# Nanobody edits against the S4 domain of tyrosine–tRNA ligase

The target was the S4 RNA-binding domain of *Lactobacillus acidophilus* tyrosine–tRNA ligase.

Target sequence: KNIVDFLVDTKIEPSKRQAREDVKNGAIYVNGDREQSVDFEVDPSSAFDGKYVIIRKGKRKYTLVTI

Starting nanobody, numbered sequentially: EVQLVESGGGLVQAGDSLRLSCTASGRTSSILLVAWFRQAPGKEREFVSVIFIKLGFTDYADSVRGRFSISADSAKNTVYLQMNSLKPEDTAVYYCAVGLSSGEDQPITLNQLEHWGQGTQVTVSS

Modelled complex:
């Protein structure tokens, strides 16, 4: 739910420390929108059909996550 | 087992539009995304645009954002790249490539896609 926990639980990030850094540095995009708040919540309202979230890390690494 | 054919390239003048097509055949049900790349003479292949087929999510390289539009027609197994306001620097061979679903939440790195078309030439004269 929290973006940091979400990124670690889905293995997009290897640790909470790295996840916080990448969010703060602007490397993380949720459904195309850059998210720089470590307090951002990933929930069904931010998902396609309430089920799918697309995470971009950097410029070209995409992960489709089923929630 | 997936085959991709690009079409729609040609010679146009700066400011013109072209629409490229990427038609998939074979076992297309596993296609998660389609991406367009281009390669100009003497340059490395570069990302242009991507669409996640069933979700309609799209993204673009900064150099084409606002000018190019990617879309899909699932009934025809075809993805389109509408290219407007073309510039001489858009001259390249344009390739489509697909990312296939593995059934898990695994990253897809666009530079490591394994299924590519043969490309279609776009030439924009000044």
């Amino acid at each position: 739910k929290n973006i940091v926990d979400f990124l670690v639980d889905t293995k997009i990030e290897p640790s909470k420390r790295q996840a916080r850094e990448d969010v703060k540095n602007g490397a993380i995009y949720v459904n195309g929108d850059r998210e720089q708040s470590v307090d951002f919540e990933v929930d069904p309202s931010s998902a396609f059909d309430g089920k799918y979230v697309i995470i971009r890390k950097g410029k070209r690494k995409y992960t489709l996550v089923t929630i | 087992e997936v085959q991709l054919v690009e079409s729609g390239g040609g010679l146009v003048q700066a400011g013109d539009s072209l629409r490229l097509s990427c038609t998939a055949s074979g076992r297309t049900s596993s296609i998660l995304l389609v991406a367009w790349f281009r390669q100009a003479p003497g340059k490395e292949r570069e990302f242009v645009s991507v669409i996640f087929i069933k979700l309609g999510f799209t993204d673009y390289a900064d150099s084409v954002r606002g000018r190019f539009s990617i879309s899909a027609d699932s009934a025809k197994n075809t993805v389109y790249l509408q290219m407007n306001s073309l510039k001489p620097e858009d001259t390249a061979v344009y390739y489509c490539a697909v990312g296939l679903s593995s059934g898990e939440d695994q990253p897809i790195t666009l530079n490591q896609l394994e299924h590519w078309g043969q490309g279609t030439q776009v030439t924009v004269s000044s």

All structures and binding effects were computed predictions, with no experimental measurement.

## The CDR3 strand and CDR2 contacts

Round 1 changed the binder's serine 101 to tyrosine, proline 107 to histidine and leucine 110 to methionine. Together, these were expected to enhance affinity, and became the baseline. Tyr101 gained packing on target Leu64. Where Pro107 had rested on target Lys61, His107 packed against Ile12 and Thr63 and hydrogen-bonded to Thr63 and the Thr10 backbone. Met110 added packing on target Arg60. Binder Gln106 also formed a backbone hydrogen bond with target Leu64, perhaps because removing proline eased strand pairing.

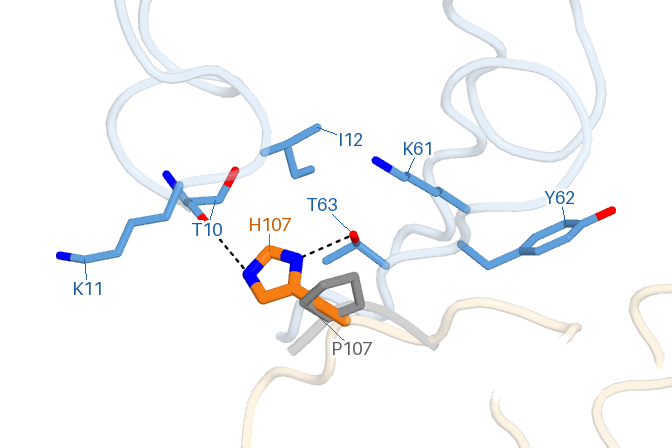
Proline 107 (gray) to histidine (orange), with target residues in blue, including Thr10, Ile12, Lys61 and Thr63. The close-ups each come from a single predicted structure, whose polar contacts are dashed; the text follows the consensus of the predictions, so the two can differ.

Round 2 converted phenylalanine 57 to proline and aspartate 59 to tyrosine, and was expected to reduce affinity sharply. Phe57 had covered target Asn31, Gly32, Phe48 and Ile54, while Asp59 had made a salt bridge to Arg56 and a hydrogen bond to Tyr62. The binder adopted a different pose, with Pro57 on target Asp49 and Tyr59 on Phe48.

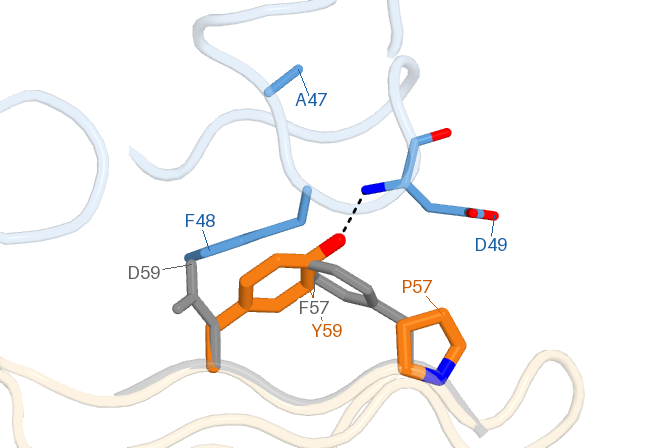
Phenylalanine 57 to proline and aspartate 59 to tyrosine near target Phe48 and Asp49, with the old binder overlaid on the new pose.

In round 3, phenylalanine 57 to tryptophan and aspartate 105 to glutamate were expected to reduce affinity greatly. The larger ring reached target Tyr62 but left Gly32. Glu105 lost Asp105's hydrogen bond to the target Thr66 backbone and only grazed Val65, suggesting that it was too long.

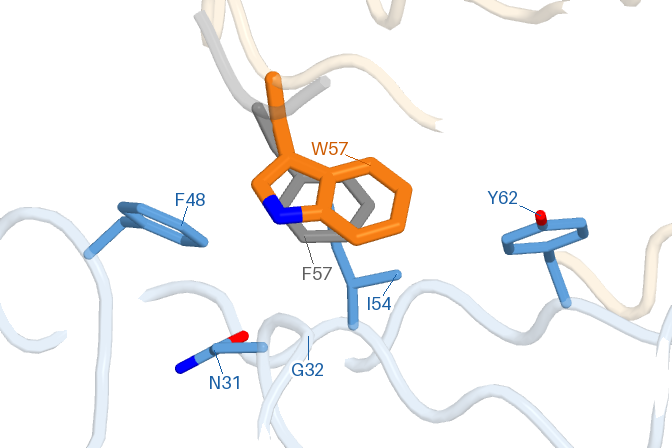
Phenylalanine 57 to tryptophan beside target Asn31, Gly32, Phe48, Ile54 and Tyr62.

Round 4 paired leucine 32 to phenylalanine with threonine 109 to leucine. A large reduction in affinity was expected. Phe32 still packed on target Leu64, and Leu109 settled against Lys61, although binder Met110 lost its packing on target Arg60. These modest shifts did not explain the outcome.

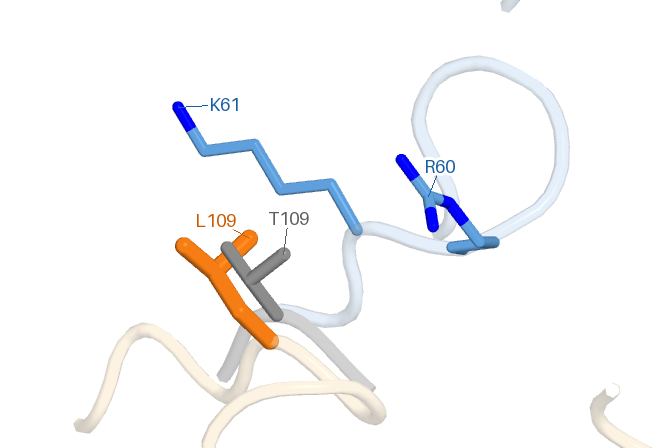
Threonine 109 to leucine beside target Arg60 and Lys61.

Round 5 changed glutamate 104 to glycine and aspartate 105 to threonine. The pair was expected to enhance affinity and joined the baseline. Glu104 had lacked a stable contact, whereas the Gly104 backbone hydrogen-bonded to target Thr66, possibly helped by glycine's flexibility. Thr105 preserved the contacts with target Val65 and Thr66.

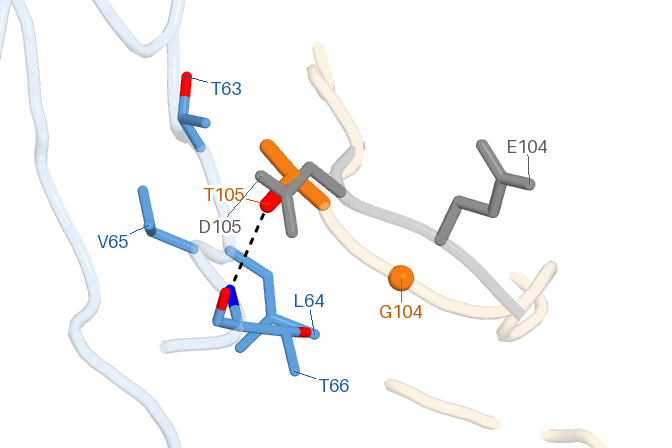
Glutamate 104 to glycine and aspartate 105 to threonine along target Thr63 to Thr66.

## The surface around target Ile54, Tyr62 and Leu64

Round 6 combined leucine 32 to asparagine, aspartate 59 to glutamate and tyrosine 101 to isoleucine, and was expected to reduce affinity substantially. Asn32 scarcely reached target Leu64 and Ile101 lost it, probably leaving that hydrophobic side chain less covered. Glu59 kept the salt bridge to target Arg56 but not the hydrogen bond to Tyr62.

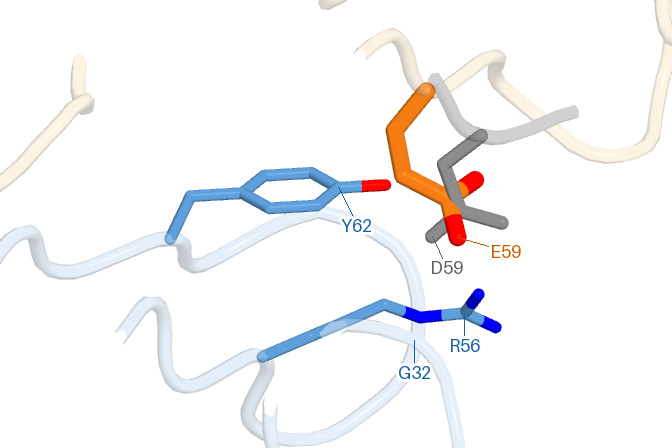
Aspartate 59 to glutamate beside target Arg56 and Tyr62.

For round 7, phenylalanine 57 to tyrosine and aspartate 59 to isoleucine, the expected reduction in affinity was large. No reliable binding arrangement emerged. Isoleucine could not supply Asp59's salt bridge or hydrogen bond, but its effect was inseparable from that of the added hydroxyl at 57.

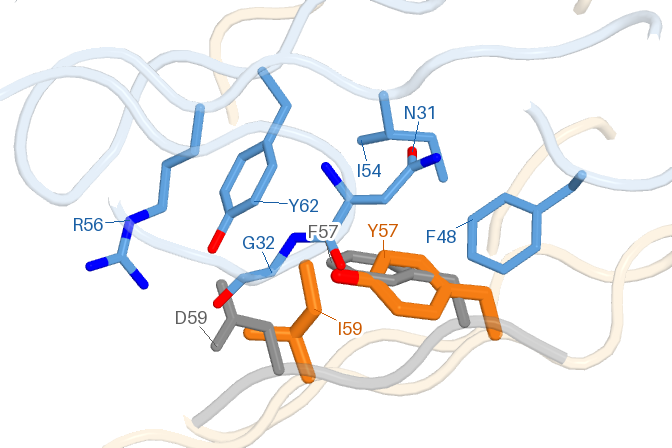
Phenylalanine 57 to tyrosine and aspartate 59 to isoleucine near target Phe48, Ile54, Arg56 and Tyr62.

Round 8 introduced leucine 32 to asparagine, threonine 105 to serine and isoleucine 108 to valine. Affinity was expected to fall steeply, and the binder's placement was uncertain. Each edit removed nonpolar bulk, plausibly weakening the packing of positions 32 and 105 on target Leu64 and Val65.

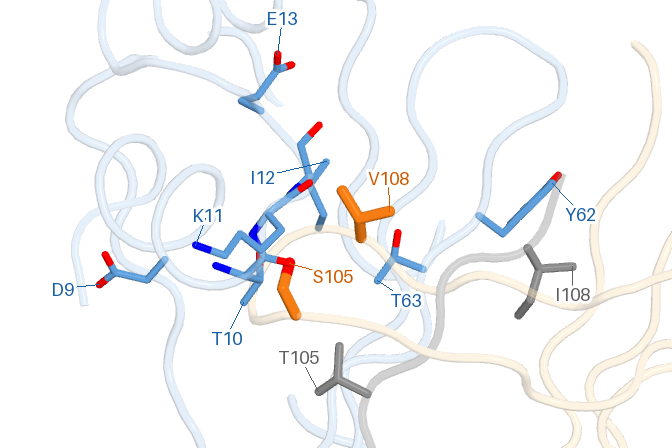
Threonine 105 to serine and isoleucine 108 to valine, overlaid on the earlier pose, with target Asp9 to Glu13, Tyr62 and Thr63.

In round 9, phenylalanine 57 to asparagine, tyrosine 101 to tryptophan and glutamine 106 to tryptophan were expected to reduce affinity severely. The complex could not be modelled with confidence. Small, polar asparagine may have been a poor cover for target Phe48 and Ile54, and the tryptophans may have crowded Leu64.

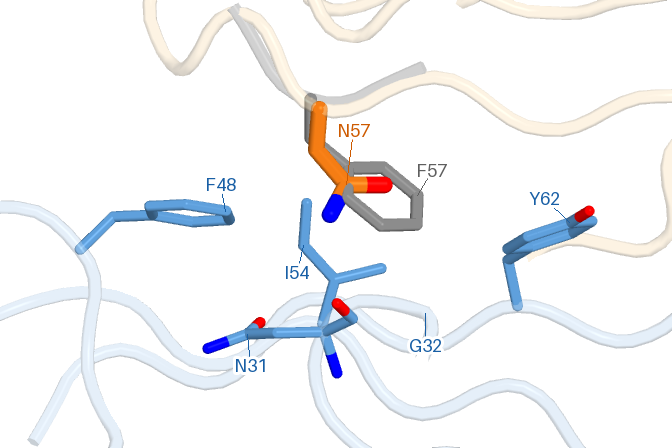
Phenylalanine 57 to asparagine near target Asn31, Phe48 and Ile54.

Round 10 changed phenylalanine 57 to leucine, isoleucine 108 to valine and asparagine 111 to glycine, which was expected to reduce affinity. Leu57 retained target Asn31 and Ile54 but missed Gly32 and Phe48, and Gly111 gave up Asn111's packing on target Arg60. Val108 kept the backbone bond to target Tyr62, which needed no side-chain atoms.

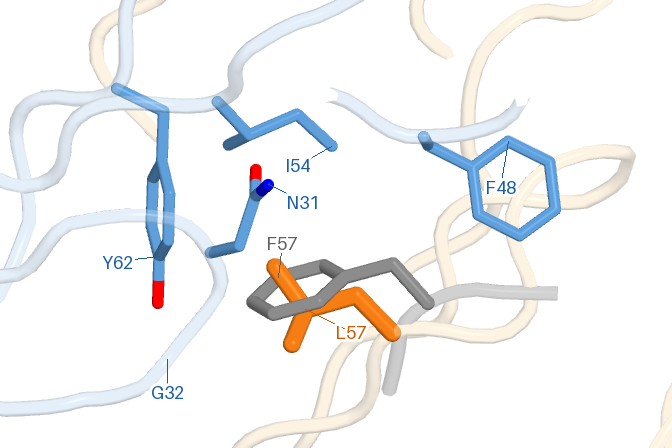
Phenylalanine 57 to leucine beside target Asn31, Gly32, Phe48 and Ile54.

Round 11, leucine 32 to tyrosine with phenylalanine 52 to valine, was expected to reduce affinity considerably. No dependable pose was found. Phe52 had spanned target Ile54 and Tyr62, a space that valine probably could not fill.

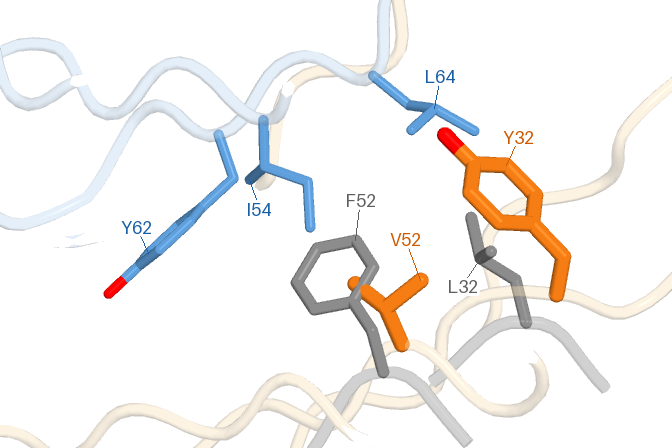
Leucine 32 to tyrosine and phenylalanine 52 to valine near target Ile54, Tyr62 and Leu64.

Round 12 took phenylalanine 52 to tryptophan and tyrosine 101 to leucine. Here too, a large loss of affinity was expected. Trp52 extended to target Leu64, but Leu101 hardly met that residue. Binder Val50 lost its packing on target Tyr62, and binder Thr105 its hydrogen bond to target Thr66, suggesting that the new shapes disturbed the surrounding fit.

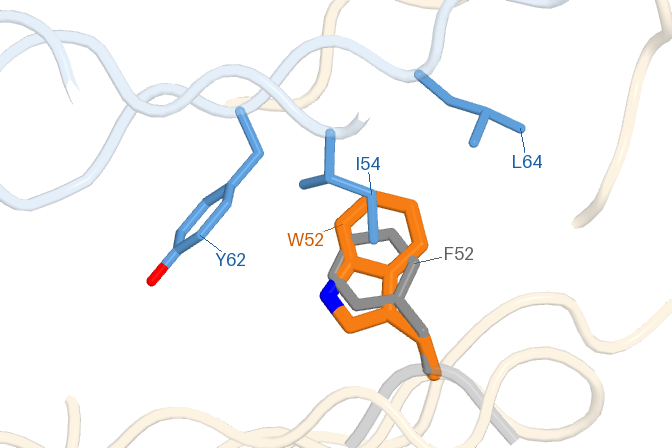
Phenylalanine 52 to tryptophan against target Ile54, Tyr62 and Leu64.

In round 13, phenylalanine 57 to isoleucine, glycine 104 to threonine and histidine 107 to glutamate were expected to reduce affinity strongly. Like leucine, Ile57 missed target Gly32 and Phe48. Thr104 lost the bond to target Thr66, and Glu107 reproduced neither the packing nor the hydrogen bonds of histidine. The backbone bond from binder Met110 to target Arg60 also disappeared.

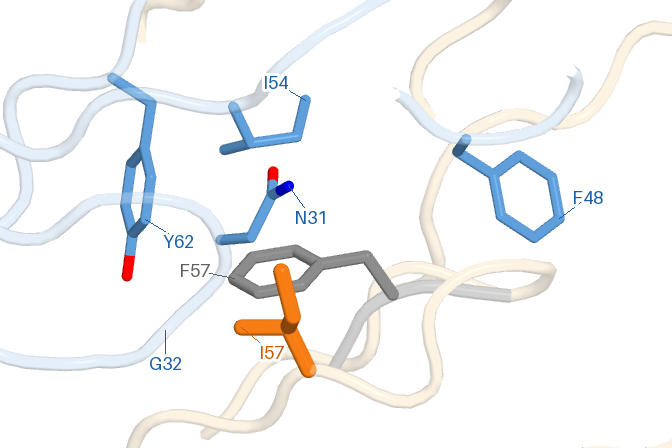
Phenylalanine 57 to isoleucine beside target Asn31, Gly32, Phe48 and Ile54.

## The target's basic loop and neighboring strand

Round 14 changed isoleucine 53 to valine, threonine 109 to aspartate and asparagine 111 to aspartate. The combination was expected to enhance affinity and was carried forward. Asp109 packed on target Lys61, which threonine had only brushed, and Asp111 turned a packing contact with target Arg60 into a salt bridge. Position 53 made no stable contact before or after, so charge complementarity was the likeliest explanation.

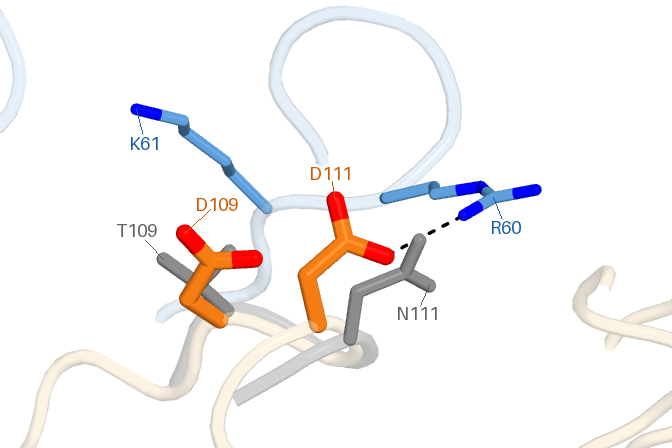
Threonine 109 and asparagine 111, each to aspartate, beside target Arg60 and Lys61.

Round 15 combined threonine 105 to histidine, histidine 107 to glutamate and methionine 110 to glutamate. A steep drop in affinity was expected. His105 lost the hydrogen bond to target Thr66, and Glu107 made only glancing contacts. Glu110 formed a salt bridge with target Arg60, but its backbone bond and Asp111's salt bridge vanished, so the added acid apparently only replaced an existing charge pair.

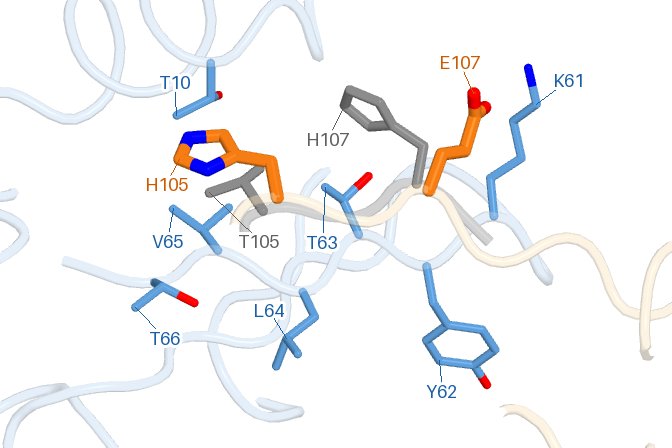
Threonine 105 to histidine and histidine 107 to glutamate near target Thr10 and Lys61 to Thr66.

In round 16, leucine 32 to valine, glycine 104 to proline and glutamine 106 to isoleucine were expected to reduce affinity. Pro104 maintained backbone bonding to target Thr66, and Ile106 added packing on Leu64. However, the shorter Val32 nearly lost target Leu64 and binder Thr105 no longer packed on target Val65, which may have outweighed the gains.

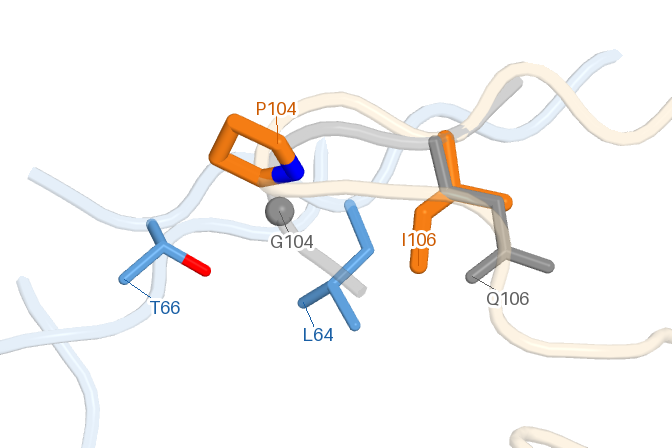
Glycine 104 to proline and glutamine 106 to isoleucine beside target Leu64 and Thr66.

Round 17 introduced phenylalanine 57 to serine, glycine 104 to histidine and methionine 110 to asparagine, and was expected to reduce affinity greatly. The binding mode was unresolved. Polar replacements at 57 and 110 probably sacrificed packing on target Phe48, Ile54 and Tyr62.

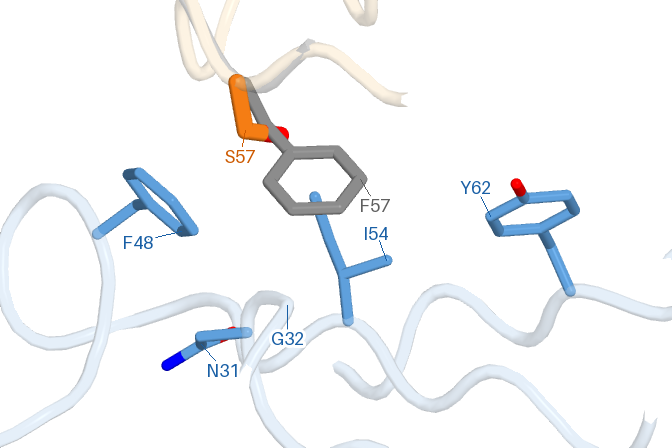
Phenylalanine 57 to serine, overlaid on the earlier pose, near target Phe48, Ile54 and Tyr62.

Round 18 changed valine 50 to methionine, phenylalanine 57 to methionine and isoleucine 108 to tryptophan. Reduced affinity was expected. Both methionines kept their predecessors' contacts, and Trp108 added packing on target Tyr62 and Leu64. Yet binder Leu32 and Asp59, respectively, stopped packing on target Leu64 and Tyr62, perhaps displaced by the extra bulk.

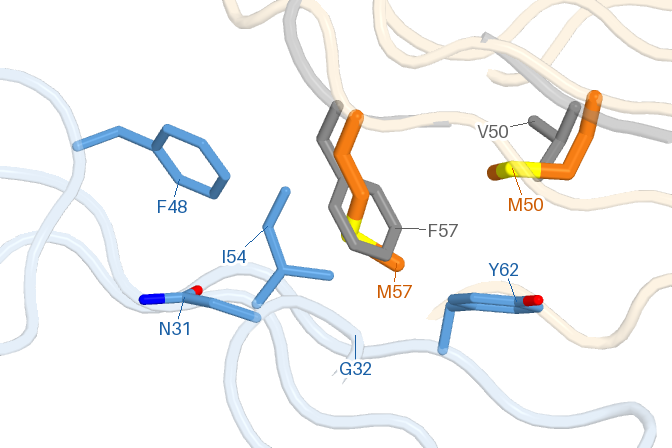
Valine 50 and phenylalanine 57, each to methionine, near target Phe48, Ile54 and Tyr62.

In round 19, leucine 32 to aspartate, tyrosine 101 to histidine and aspartate 109 to alanine were expected to reduce affinity substantially. The more polar Asp32 and His101 largely abandoned target Leu64, and Ala109 lost target Lys61. Hydrogen bonds from binder Gly104 and Thr105 to target Thr66 also broke.

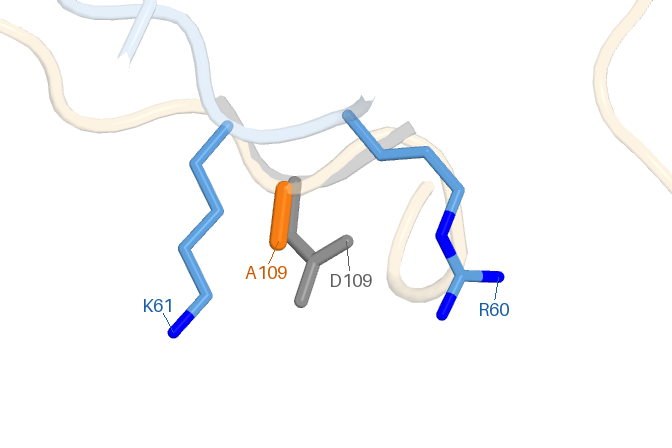
Aspartate 109 to alanine beside target Arg60 and Lys61.

## What the predictions favored

The best design came from round 14 and retained the edits of rounds 1 and 5. It had a confidently modelled interface and was expected to enhance affinity greatly over the starting nanobody.

Final sequence: EVQLVESGGGLVQAGDSLRLSCTASGRTSSILLVAWFRQAPGKEREFVSVIFVKLGFTDYADSVRGRFSISADSAKNTVYLQMNSLKPEDTAVYYCAVGLYSGGTQHIDMDQLEHWGQGTQVTVSS

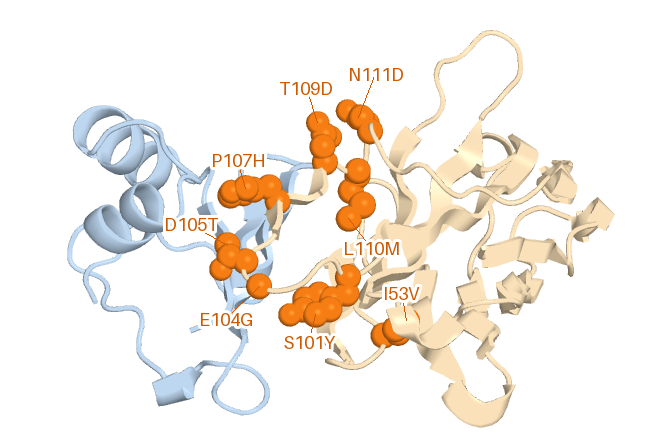
The final complex, with the target pale blue, the binder pale orange and changed side chains as orange spheres.

Because edits came in groups, single-position preferences remained inferences. The predictions favored a CDR3 whose backbone at 106, 108 and 110 paired with target Leu64, Tyr62 and Arg60. They also favored glycine at 104 and compact threonine at 105 near target Thr66, histidine at 107 against Thr10, Ile12 and Thr63, and methionine at 110 on Arg60 and Tyr62.

The target's hydrophobic surface was best covered by binder Val50, Phe52, Leu55 and Phe57, with binder Leu32 and Tyr101 on target Leu64. Every variant altering position 32, 52 or 57 fared worse, whether the replacement was larger, smaller or more polar.

Aspartates were favored at binder positions 59, 109 and 111, facing target Arg56, Lys61 and Arg60. The predictions argued against glutamate at 107 or 110, long side chains at 105, and bulk that gained new contacts at the expense of existing ones.